# Designing a minibinder for an Oceanivirga salmonicida protein

The target is the filamentous hemagglutinin N-terminal domain-containing protein of Oceanivirga salmonicida, or possibly one domain of it.

Target sequence: IVVDKDTDAYLKEKNGTKIVNIATPTKKGVSHSKFKDFSVDKNGAVINNKYEDSRSELINDTVEGNKNLKEGVAKVALFDVTGQNKSELKGTIEALSKNDLSVILSNENGITVDGANFINIHNMTLTTSKVKDNDGKLEYSKL

Starting binder: MEIRGRWDEKDEYMEFEGEGFTVAEIERFATSVAAEVRDDEDDRVVYQLTIDSRGGFTLRVRRAR

Co-folded model of the target and the binder:
Amino acid sequence: IVVDKDTDAYLKEKNGTKIVNIATPTKKGVSHSKFKDFSVDKNGAVINNKYEDSRSELINDTVEGNKNLKEGVAKVALFDVTGQNKSELKGTIEALSKNDLSVILSNENGITVDGANFINIHNMTLTTSKVKDNDGKLEYSKL
Amino acid sequence: MEIRGRWDEKDEYMEFEGEGFTVAEIERFATSVAAEVRDDEDDRVVYQLTIDSRGGFTLRVRRAR
């Protein structure tokens, strides 16, 4: 997982597991994080949608709160892959979220899922379409 | 447990939906459908897969142009 320059999303790591602190949500609850590369290995990944420190089941430890969420948490986390590599999801992805969180991974280069599992994700959408946030309405390019 | 399939003539893609599946079962099905859509192993597919927390899914797929 490699964060792109045009996002305030930031990465942490604990016990070999990546922690994705999602970008600041809009007032409509859409967090749009951009990545040069987004793949998840066997160690898994944690999507952090909490401002407070909280416990991760995957890591089995406390995760520091996401600084971007001071003014509110996301309802939708859009992960926009801007690089040239396909995404390969080979491990567990856990969301740290009090309320339902939908996650959208968009990668025009392709997405494969081989041994992934999802914890506390309301809806997981994997798409090769581009996705735009039109004032809280997510619009998919022609499939 | 049942997977329903249909052809969307307007947008020229195959659409599938199902309920009560594990993520592993959904992965295997999506992989199988992608293989059926390809004429050549180098062909790209365009797809959208949504998986909910209750084992429901939708899959839309076609060959990339």

Every structure and binding outcome described here is computed, not measured.

## Step 1: T31N

The binder's Thr31, in its helix, has no steady contact with the target. What happens when it becomes asparagine?

Prediction: The modelled interface improves, and T31N enters the working design. Asn31 hydrogen-bonds to the backbone of target Val113, probably because its amide reaches farther than threonine's hydroxyl. The gain comes even though binder Tyr47 loses a hydrogen bond to target Ile111 and its packing against Thr128.

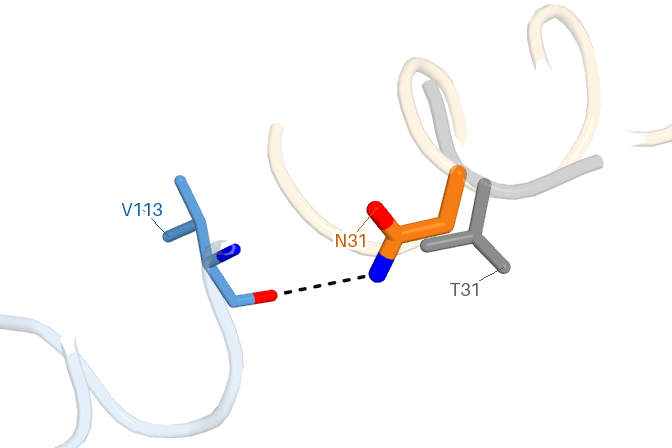
T31N beside target Val113, with the old side chain gray, the new one orange and target residues blue. Only one of the repeated predictions is pictured each time, with dashes for its possible hydrogen bonds; the text counts only contacts that most of the models share.

## Step 2: Y47S

Tyr47, in the binder's third strand, bonds through its backbone to target Thr128. How does serine fare here?

Prediction: The variant is less likely to bind, by the model, and tyrosine stays. Ser47 keeps the backbone bonds, and binder Arg62 gains contacts with target Lys142 and Leu143. The contacts leave the decline unexplained, though the ring may help support the strand.

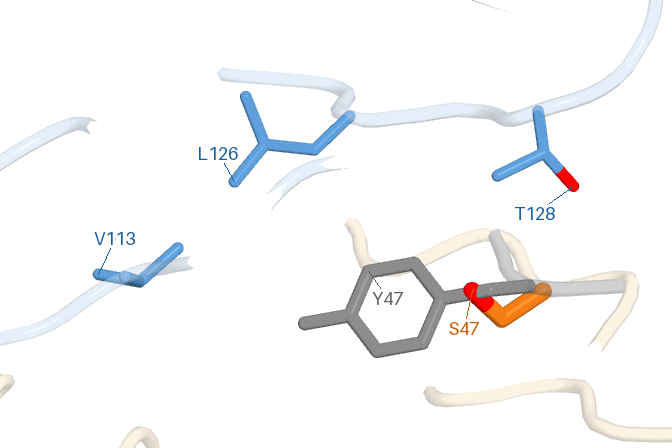
Y47S with target Val113, Leu126 and Thr128.

## Step 3: V46L

The neighboring binder residue, Val46, rests against target Leu143. What does leucine do in its place?

Prediction: This swap improves the modelled interface and is carried forward. Leu46 touches the same residue. Its longer hydrocarbon side chain may fit Leu143 better, but no new contact confirms that.

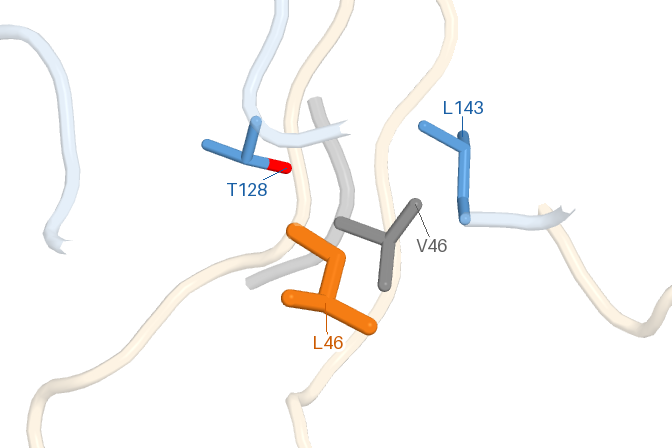
V46L with target Thr128 and Leu143.

## Step 4: S53D

Binder Ser53, in the loop after the third strand, shares a backbone hydrogen bond with target His122. What follows from placing aspartate here?

Prediction: Binding becomes more likely, by the model, so the working design takes S53D. Asp53 keeps the backbone bond, adds another hydrogen bond to His122 and packs against it. A carboxylate is a good partner for histidine, which plausibly outweighs two losses: binder Glu27's bond to target Asp114 and binder Leu46's contact with target Leu143.

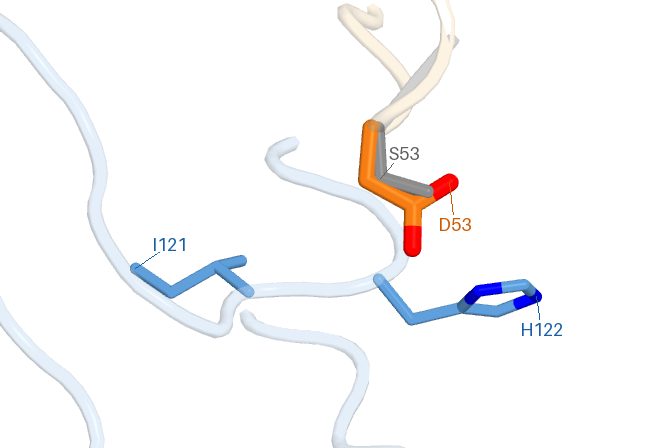
S53D with target Ile121 and His122.

## Step 5: D11V + V23S + Q48L

The binder's loop residue Asp11 lies against target Lys142, and its helix residue Val23 against target Phe118. Its strand residue Gln48 covers target Thr125, Thr127 and Tyr140, hydrogen-bonding to Thr127. How do the three swaps act together?

Prediction: The modelled interface deteriorates sharply, and none is kept. Val11 has no steady contact, Ser23 only grazes the Phe118 region, and Leu48 retains the packing without the hydrogen bond. Losing an acid near lysine, a hydrophobic contact or a polar bond could each matter, and this step cannot separate them.

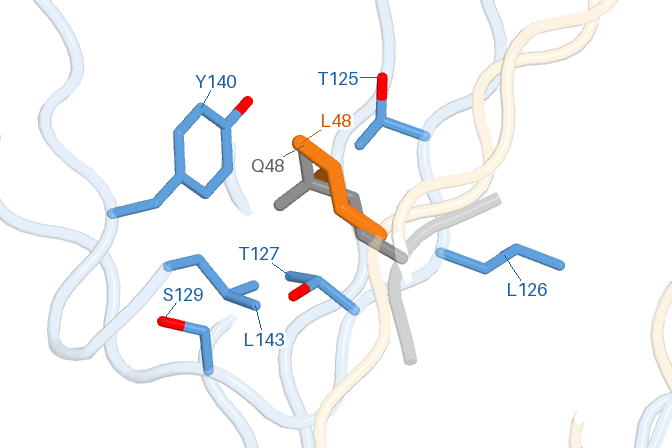
Q48L with target residues including Thr125, Thr127 and Tyr140.

## Step 6: Q48S

Binder Gln48 again has its contacts with target Thr125, Thr127 and Tyr140. What if it alone changes, to serine?

Prediction: By the model, this variant is far less likely to bind, so Gln48 remains. Ser48 only brushes those residues and makes no hydrogen bond to Thr127. The site seems to need both length and a polar tip, which glutamine combines and serine and leucine do not.

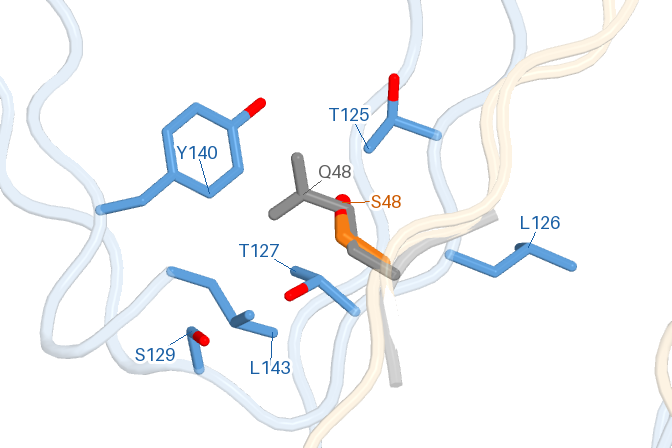
Q48S with target Thr125, Thr127, Tyr140 and their neighbors.

## Step 7: E27T + V61F + R62K

Glu27, in the binder's helix, packs against target Val113 and hydrogen-bonds to the backbone of Gly115 and Ala116. In the binder's fourth strand, Val61 grazes target Leu143, while Arg62 packs against it and bonds to its backbone. What does this combination do?

Prediction: The modelled interface deteriorates greatly, and the working design is unchanged. Thr27 keeps only the Val113 contact, Phe61 has no steady partner, and Lys62 merely skims target Lys142. The lost contacts at both ends of the site are a likely cause, but no single swap can be blamed.

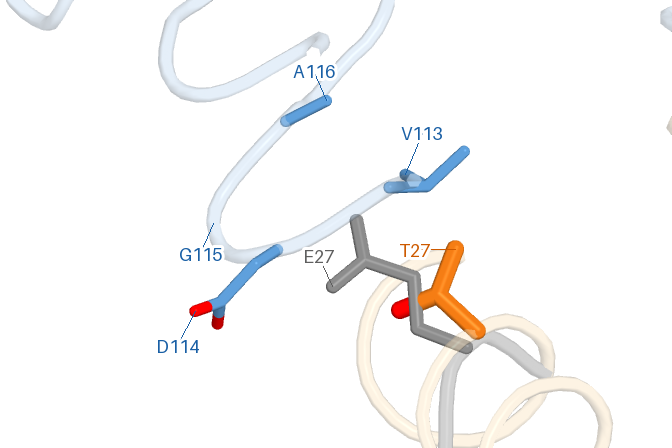
E27T with target Val113, Asp114, Gly115 and Ala116.

## Step 8: K10E

Binder Lys10, in a loop, only just reaches target Lys142. Does reversing its charge matter?

Prediction: The modelled interface is about as good as before, and the swap is not adopted. Glu10 makes no steady contact, although binder Arg44 gains a bond to the backbone of target Glu108. Position 10 is probably too peripheral for its charge to count.

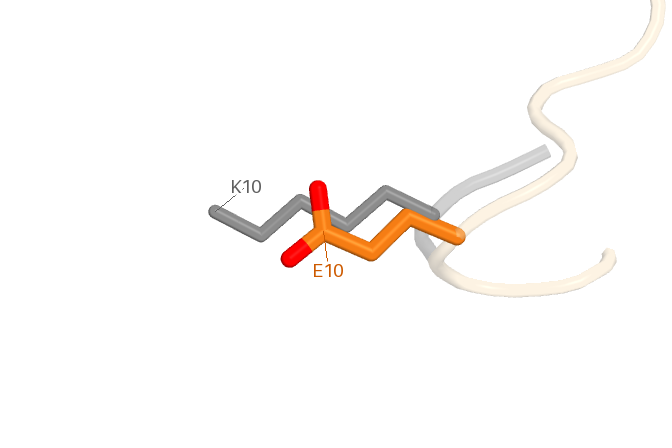
K10E, with no target residue near enough to be drawn.

## Step 9: T50V

Thr50, in the binder's third strand, hydrogen-bonds to target Thr125. What is the effect of valine, which has a methyl in place of the hydroxyl?

Prediction: The likelihood of binding hardly moves in the model, and Thr50 stays. Val50 packs against Thr125, and binder Leu46 regains target Leu143. Packing by a side chain of similar shape apparently makes up for the hydrogen bond.

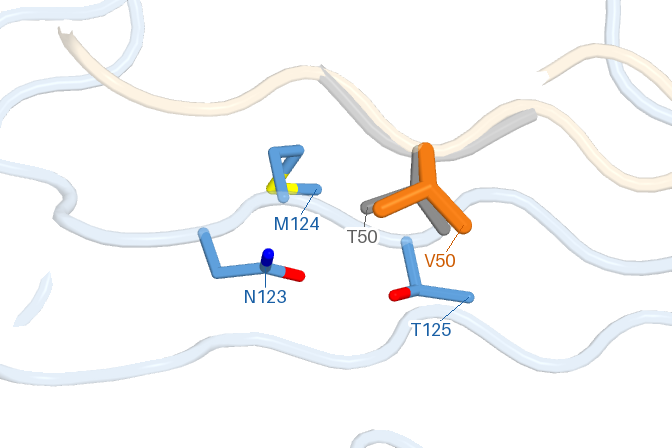
T50V with target Asn123, Met124 and Thr125.

## Step 10: E27H

Binder Glu27 lies against target Val113 and bonds to the backbone of Gly115 and Ala116. How does histidine behave there?

Prediction: Binding is much less likely, by the model, and the swap is dropped. The variant cannot be placed on the target with confidence, so its contacts are unknown. Glutamate's flexible carboxylate may reach the loop's backbone in a way that neither histidine nor threonine can.

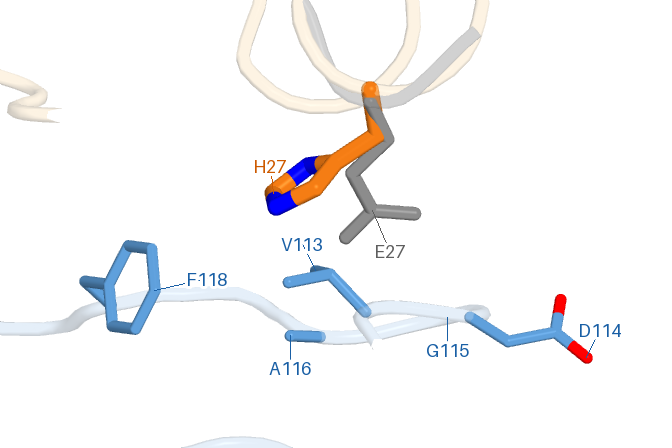
E27H laid onto the earlier design's pose, with target Val113 to Ala116 and Phe118.

## Step 11: L49Q

Leu49, midway along the binder's third strand, pairs backbone to backbone with target Leu126. What happens with glutamine?

Prediction: A large deterioration of the modelled interface follows, and Leu49 is retained. The backbone pairing survives, but binder Glu27 and Asn31 lose bonds to target Ala116 and Val113, and binder Tyr13 loses target Leu143. These scattered losses suggest that leucine's fit helps position the rest of the binder.

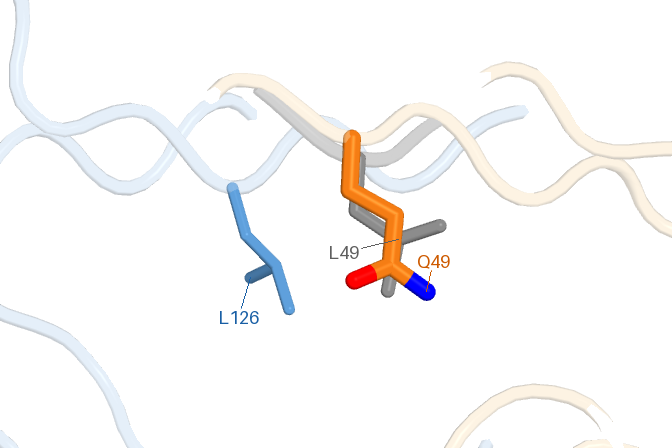
L49Q beside target Leu126.

## Step 12: L49V

Binder Leu49 still meets target Leu126 through its backbone. How does the smaller, hydrophobic valine compare?

Prediction: The variant is far less likely to bind, by the model, and is set aside. Val49 keeps the pairing and even adds packing against Leu126, so the contacts do not explain the result. Hydrophobic character alone appears insufficient.

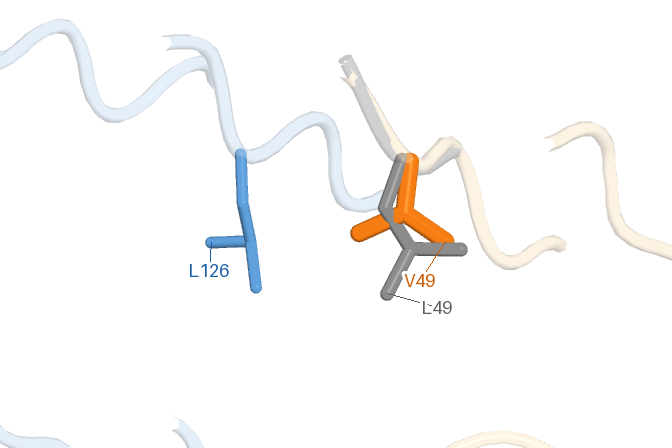
L49V beside target Leu126.

## Step 13: L49I

Isoleucine matches binder Leu49 in size but branches closer to the backbone. What does it do opposite target Leu126?

Prediction: The modelled interface deteriorates, though less than with valine or glutamine, and leucine stays. Ile49 also keeps the pairing and packs against Leu126. Together, the three swaps suggest that size, hydrophobicity and branching all matter, perhaps for packing within the binder.

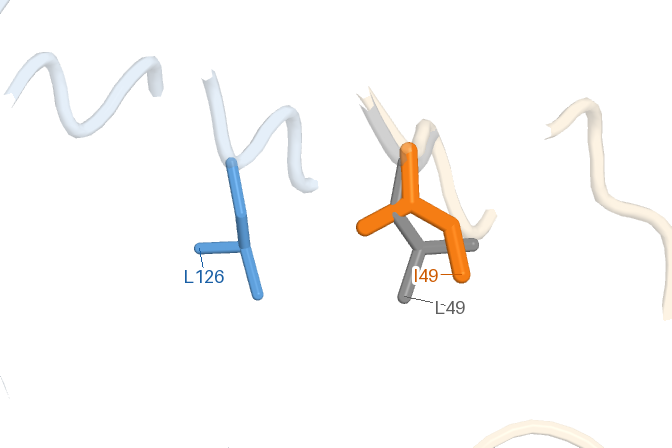
L49I beside target Leu126.

## Step 14: R62F

Binder Arg62 packs against target Leu143 and hydrogen-bonds to its backbone. What comes of an aromatic ring here?

Prediction: The model makes binding far less likely, so Arg62 is kept. Phe62 touches Leu143 but cannot form that bond. Binder Tyr13 and Tyr47 also lose packing against target Leu143 and Ile111, while binder Leu46 and Thr50 gain some. Arginine's long, flexible side chain may suit this corner in ways that go beyond one bond.

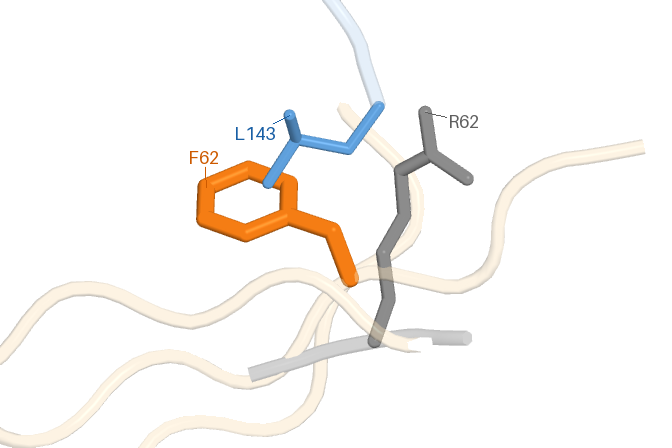
R62F beside target Leu143, with the old binder laid onto the new pose.

## Step 15: D11E + M14W + D52N

Binder Asp11 lies against target Lys142. Met14, in the binder's second strand, has no steady target contact, and Asp52, in its third, grazes target His122 and Asn123. How does this set fare?

Prediction: The modelled interface improves, and all three swaps join the working design. Glu11 only brushes Lys142, Trp14 has no steady contact, and Asn52 grazes the same pair as before. Elsewhere, binder Glu27 and Arg44 gain bonds to the backbones of target Asp114 and Glu108. Binder Leu46 regains target Leu143, while binder Arg62 loses its bond to that residue. The benefit may be indirect and cannot be assigned to one swap.

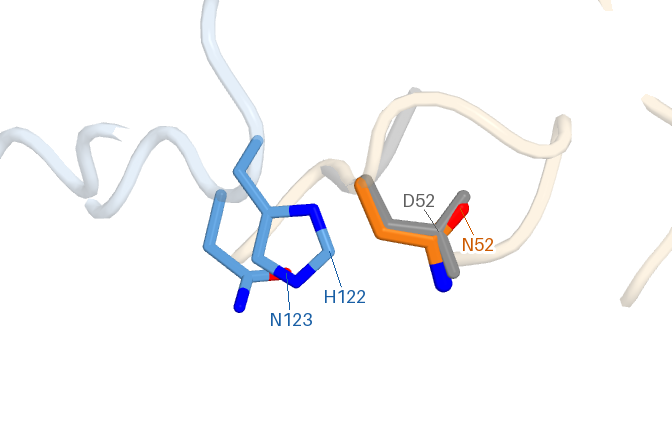
D52N with target His122 and Asn123.

## Step 16: E11Y

Binder Glu11 lightly touches target Lys142. What does tyrosine do in this loop?

Prediction: This variant is less likely to bind, by the model, and Glu11 remains. Tyr11 has no steady contact. The bond to target Leu143's backbone passes from binder Arg65 to Arg62, and binder Tyr47 loses its packing against target Thr128. An acid near Lys142 may help even without close contact.

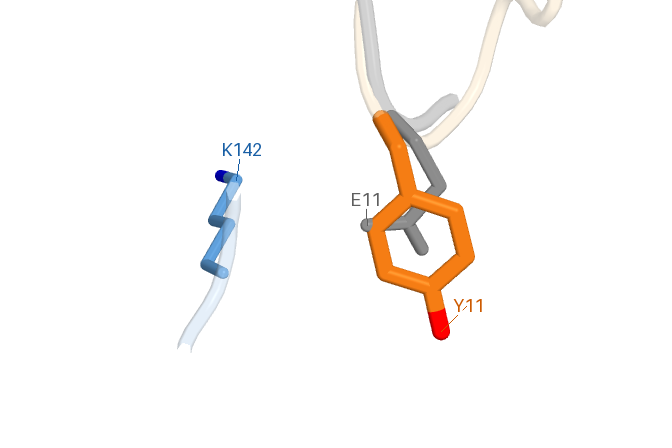
E11Y near target Lys142.

## The resulting design

The best design is that of step 15, carrying D11E + M14W + T31N + V46L + D52N + S53D. By the model, it is far more likely to bind than the starting binder, and its interface is predicted with confidence.

Final binder: MEIRGRWDEKEEYWEFEGEGFTVAEIERFANSVAAEVRDDEDDRVLYQLTINDRGGFTLRVRRAR

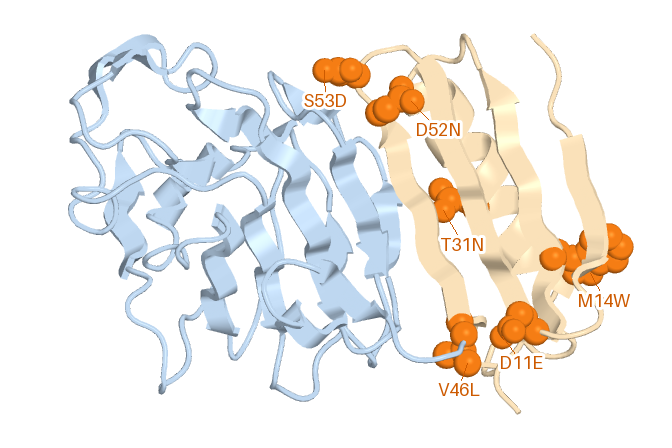
The final complex, with the target pale blue, the binder pale orange and side chains that differ from the start as orange spheres.

## What this target wants

The predictions favor a binder strand that pairs with the target's backbone, with binder positions 47, 49, 51 and 53 meeting target Thr128, Leu126, Met124 and His122. Along this stretch they favor tyrosine at 47, a long polar glutamine at 48 for target Thr127, leucine at 49 and aspartate at 53 for target His122. Position 50 accepts threonine or valine.

On the binder's helix, the model prefers Glu27 and Asn31, which bond to the target's backbone around Val113 to Gly115. Binder Val23 covers target Phe118, though it is never tested alone. Near target Lys142 and Leu143, the favored binder residues are leucine at 46, arginine at 62 and probably an acid at 11.

The predictions argue against shrinking binder residues 47 or 48 to serine, placing rings at 11, 27 or 62, and replacing Leu49, even with a close relative.